The target was the molybdopterin synthase catalytic subunit.

Target sequence: MEFVSLDTPLSARDEVALIPPVSGGNVNSNELGLFKITDTTITVQDVTKPIRGNDAGAVVTFLGTVRDNTMGRATAYLEYEAYAPMAEKKMAEIANEARDKWGIKRMAMIHRVGRLEIGQVSVAVGVASPHRKDGFEACQYAMDRLKQIVPIWKREVWCDGEEEWVKPDPVYFQNSPNR

Starting minibinder: DLEKAARTLQFKVAEYLEQLKDKGVKDTVNIKLTLEFDGKKAELELPISPNDLAPHQKVQQAVYDVYQEVKNQ

None of these binders was made or tested, so every structure and binding effect here is a prediction.

The first candidate was D27G+T28I+L53P+H56W. The binder's D27 and T28 had no lasting contacts, L53 made a backbone hydrogen bond to target R145, and H56 lay along target Q148 to I152. This variant's predicted affinity increased, making it the baseline. The pose shifted, P53 and W56 preserved the hydrogen bonds, and I28 grazed target F3 and V4. W56 added packing against target I152, so its larger ring may have fitted better, though no single mutation could be credited.

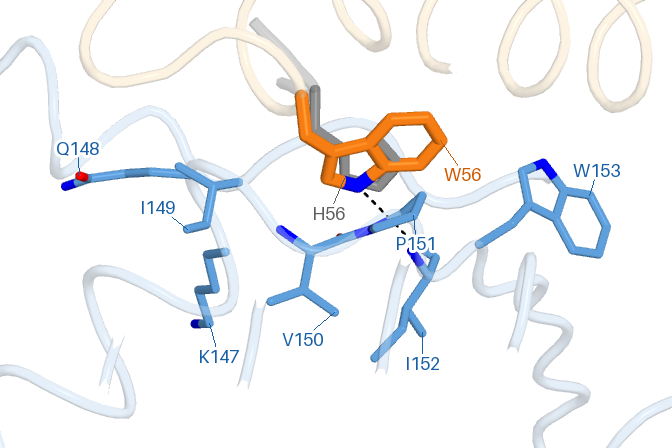
H56W beside target K147 to W153, with the old side chain gray, the new one orange and target residues blue. Each close-up shows one of several predicted models, with close polar atoms joined by dashes; the description keeps to bonds found in a majority of the models.

Next came E18G+N30Q. Binder E18 had rested against target M86 and formed salt bridges with K89 and K90, while N30 skimmed target L6 to T8. The pair was likely a setback and was dropped. Q30 only brushed target D7, and G18 lost the glutamate's contacts. Glycine probably cost both charge pairing and helix stability.

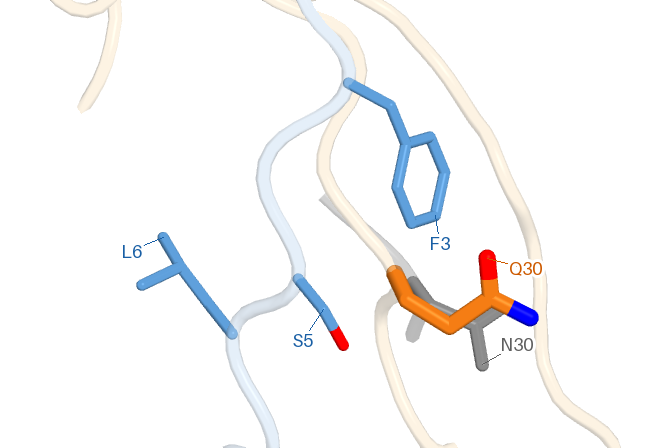
N30Q near target F3, S5 and L6.

E15L+E36R replaced one glutamate hydrogen-bonded to target Y83 and another grazing target A12. In modelled binding, this candidate was impaired. The binder shifted, with R36 brushing target D7. L15 still packed against the tyrosine but could not hydrogen-bond to it, a plausible cost.

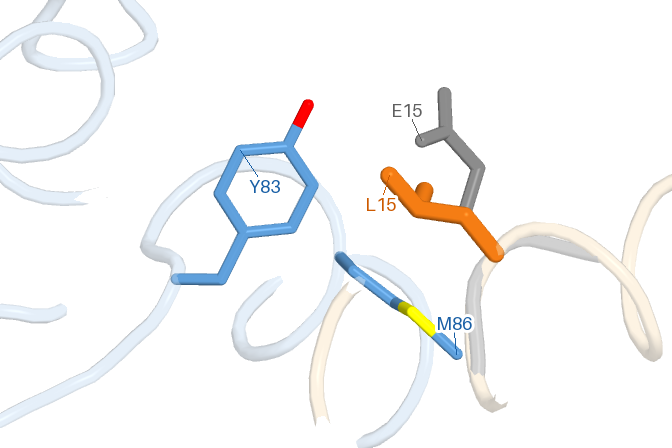
E15L beside target Y83 and M86, with the old binder laid onto the new pose.

K21Q+I28K changed a lysine near the target's like-charged K90 and the isoleucine by target F3 and V4. Once both were introduced, the design became a weaker predicted binder. Q21 gained a hydrogen bond to target K90, while K28 grazed only V4. These contacts did not readily explain the decline.

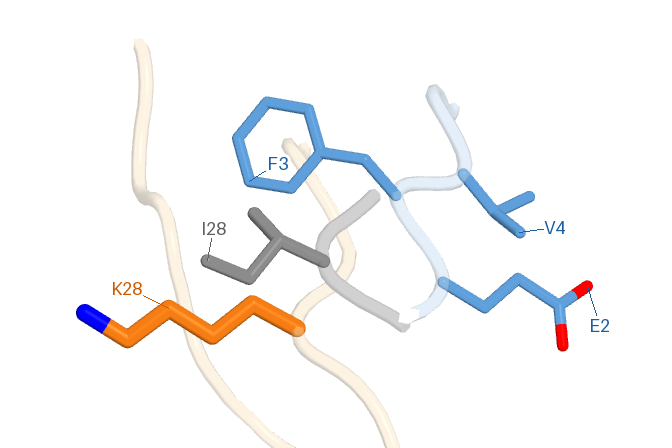
I28K near target E2, F3 and V4.

In A14I+N30A+Q60F+Y67L, the outgoing residues had touched target M86, L6 to T8 (lightly), P168 and W165, respectively. Introducing the four decreased computed affinity. F60 reached more of the target, including W153, and A30 made a backbone hydrogen bond with target V4. However, L67 lost target W165 and I14 scarcely met M86, losses that may have outweighed the gains.

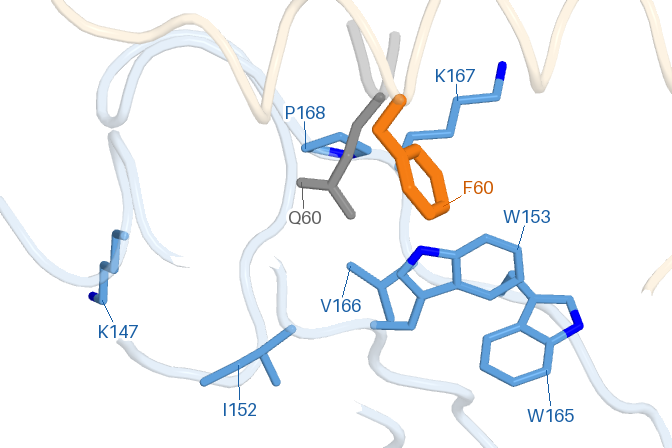
Q60F among target W153 and W165 to P168.

F11Y+Y64E altered two binder aromatics: F11, nestled among target E81 to Y83, P151 and W153, and Y64, against target W165 and K167. Predicted binding worsened. No reliable pose emerged, though burying a hydroxyl or trading a ring for a charge could have been costly.

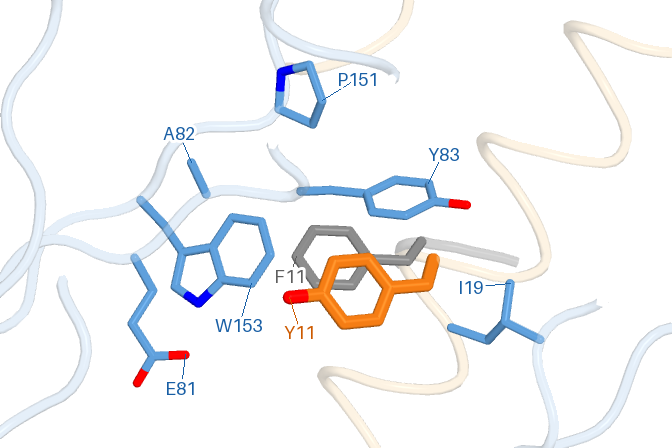
F11Y among target E81, A82, Y83, P151 and W153.

E3D+Q10W followed. Binder E3 had lain against target W153, R155 and W165, forming a salt bridge with the arginine, and Q10 had also touched W165. The variant's expected affinity fell below the baseline's. D3 kept the salt bridge but lost the packing, perhaps being too short. W10 reached target P151 to W153, but binder W56 and Q57 lost their backbone hydrogen bonds to target Q148.

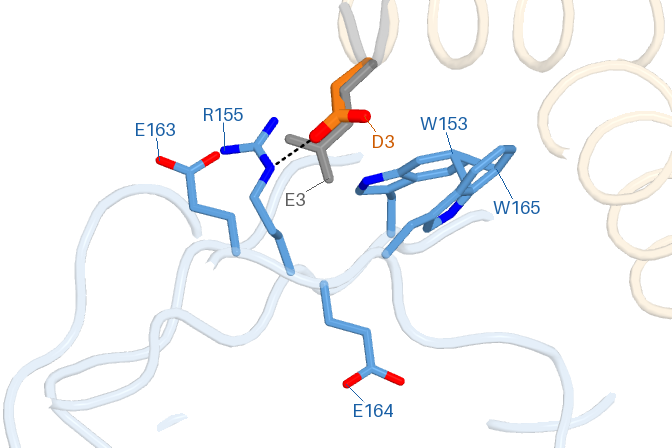
E3D beside target W153, R155 and W165.

E18Y+K26Y+W56L+Y64D replaced the binder's partners for target K89 and K90, E2 (a faint contact), Q148 to I152, and W165 and K167, respectively. This was likely a large setback. The binder could not be placed with confidence, possibly because it gave up salt bridges and two aromatic contacts at once.

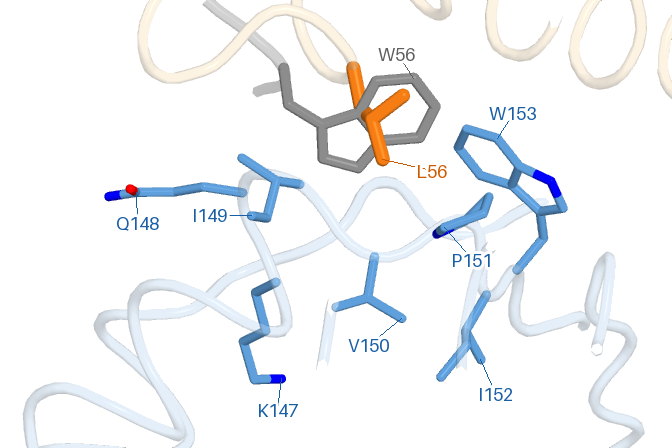
W56L alongside target K147 to W153.

K12H+W56F changed a lysine with no stable partner and the tryptophan lining target Q148 to I152. Binding-wise, the candidate was predicted to be impaired. H12 grazed target L10 and S11. F56 still covered target I149 to P151 but lost the I152 packing and the hydrogen bonds, suggesting that an aromatic ring alone was not enough.

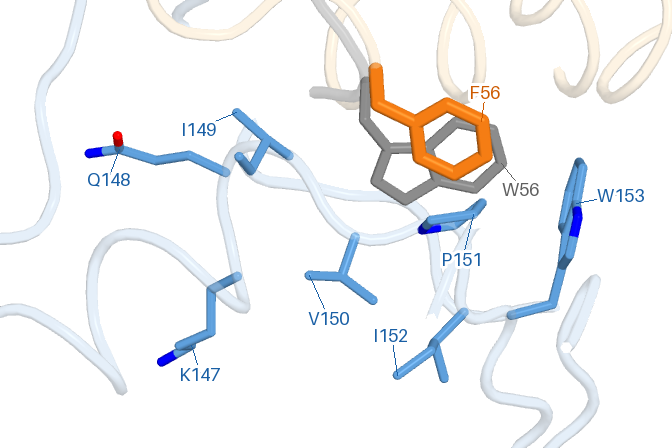
W56F alongside target K147 to W153.

Before A5S+R7Y+K21L+Y64F, binder R7 packed against target E81 and W153, forming a salt bridge with the former. A5 skimmed target A12 and R13, K21 sat near target K90, and Y64 met target W165 and K167. With these mutations in, the design became a weaker binder in the prediction. Its pose was too uncertain to reveal why.

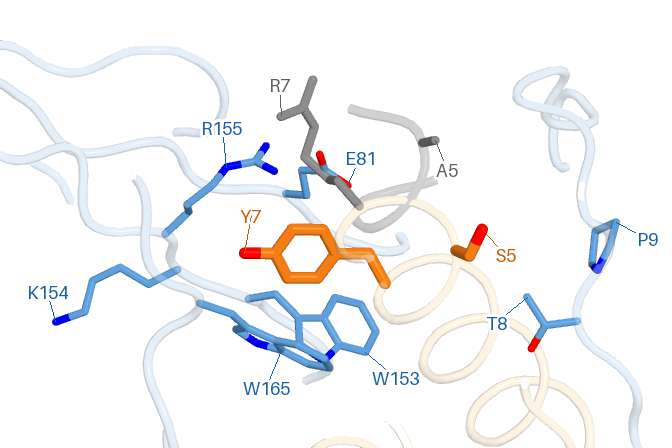
R7Y and A5S with target T8, P9, E81 and W153.

R7Y+L35I replaced the same arginine, along with a leucine that just reached target A12. Introducing the pair lowered predicted affinity, again without a dependable pose. Since L35I was chemically mild, losing the charge opposite target E81 seemed the likelier cause.

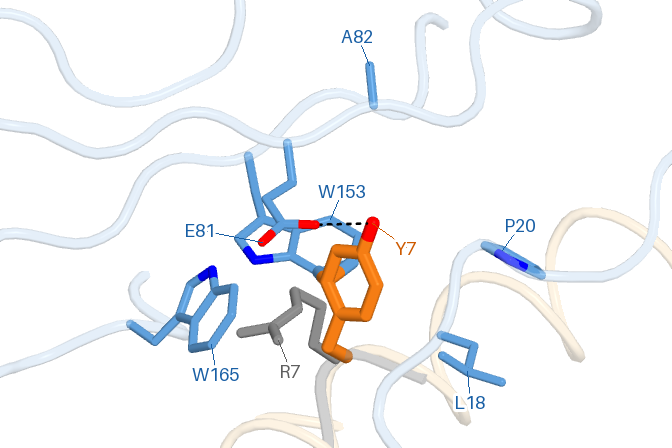
R7Y near target E81, A82 and W153.

R7T+Q60L put threonine in that arginine's place and changed the glutamine resting on target P168. Computed binding worsened sharply, and the placement was unresolved. Short, neutral threonine presumably could not match arginine's reach toward target E81 and W153, although Q60L may have contributed.

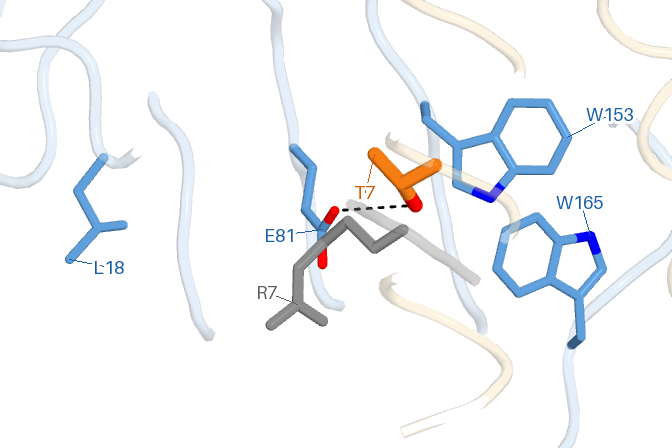
R7T near target E81, W153 and W165.

K4R+Y16I changed a lysine grazing target E15 and V16 and a tyrosine hydrogen-bonded to target T8. This variant's predicted affinity roughly matched that of the baseline, which stayed in place. In a shifted pose, R4 had no regular partner and I16 packed against target V4 and L6, perhaps an even trade.

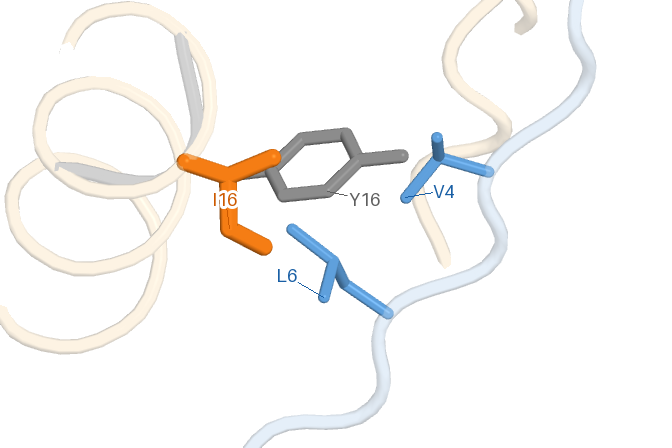
Y16I beside target V4 and L6, with the old binder laid onto the new pose.

E3M+Q61E replaced the glutamate that paired with target R155 but sat near the like-charged E163, plus a glutamine brushing target P168. It was likely a large improvement and became the baseline. M3 packed against target W153, R155 and E163 to W165, while E61 made no lasting contact. A long, neutral side chain plausibly relieved repulsion and covered more surface, though E3M was never tried alone.

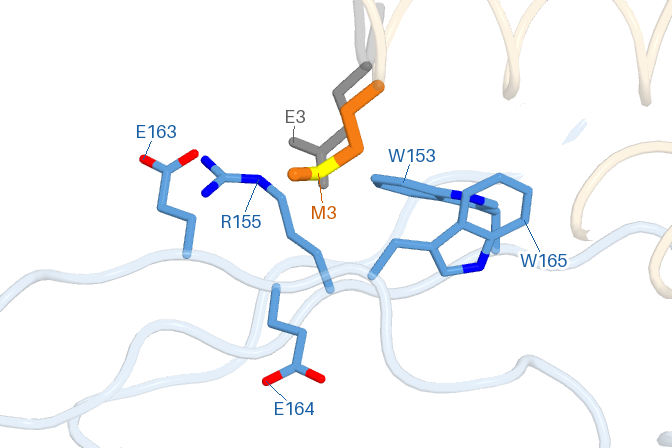
E3M among target W153, R155 and E163 to W165.

T8D+K21R changed a threonine without stable target contacts and the lysine near target K90. In modelled binding, this candidate was improved, and it became the baseline. D8 found no partner. R21 remained near target K90 but added a salt bridge to E93, which may explain the gain.

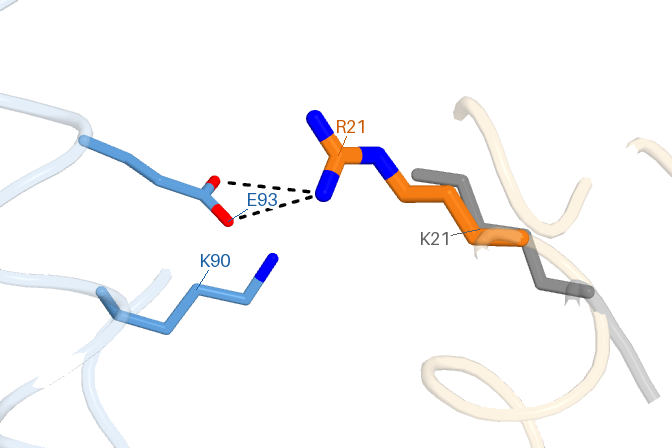
K21R beside target K90 and E93.

M3L+E18P altered the new methionine and the glutamate bridging target K89 and K90. Once both were in, the design became a far weaker predicted binder and was dropped. The pose shifted, L3 lost target E163 and E164, and P18 touched target M86 without the salt bridges. Proline probably also distorted the helix, since binder A14, E15 and D22 lost contacts too.

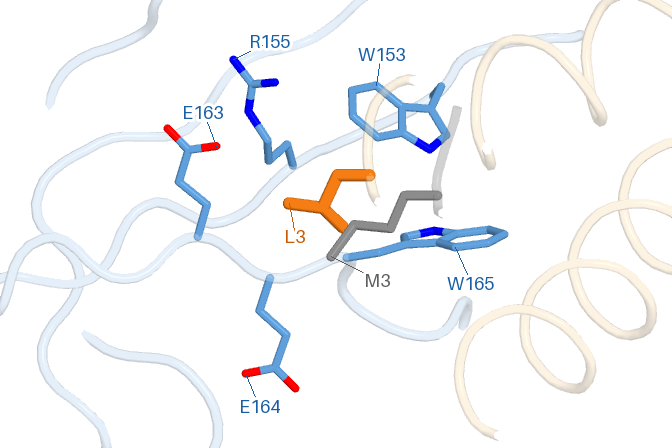
M3L among target W153, R155 and E163 to W165.

The best design carried E3M+T8D+K21R+D27G+T28I+L53P+H56W+Q61E. It was predicted to bind far better than the start, with a confidently modelled interface.

Final sequence: DLMKAARDLQFKVAEYLEQLRDKGVKGIVNIKLTLEFDGKKAELELPISPNDPAPWQKVQEAVYDVYQEVKNQ

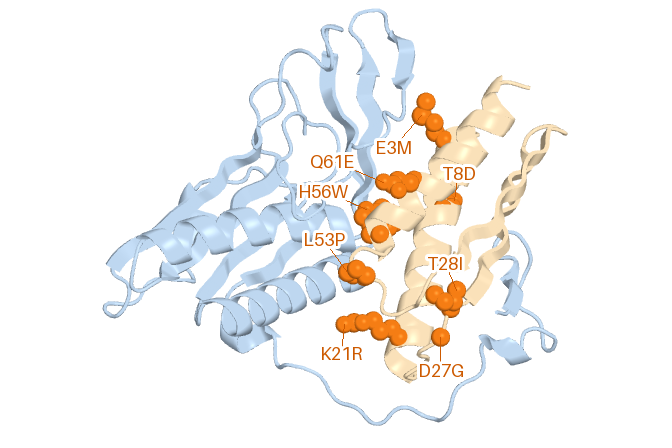
The final complex, with the target pale blue, the binder pale orange and side chains that differ from the start as orange spheres.

On the binder's first helix, the predictions favored a long, neutral methionine at 3 against target W153 and W165, arginine at 7 for target E81, and phenylalanine at 11 against target Y83 and P151. Further along, they favored charged side chains: glutamate at 15 to hydrogen-bond with target Y83, glutamate at 18 for target K89 and K90, and arginine at 21 for target E93. On the second helix, they favored tryptophan at 56 along target Q148 to I152, and tyrosines at 64 and 67 against target W165.

Because mutations always came in groups, these preferences remained inferences. The predictions argued against shrinking binder positions 3 or 56, removing the charges at 7, 15 or 18, putting glycine or proline in the first helix, and adding bulky rings at the expense of existing contacts.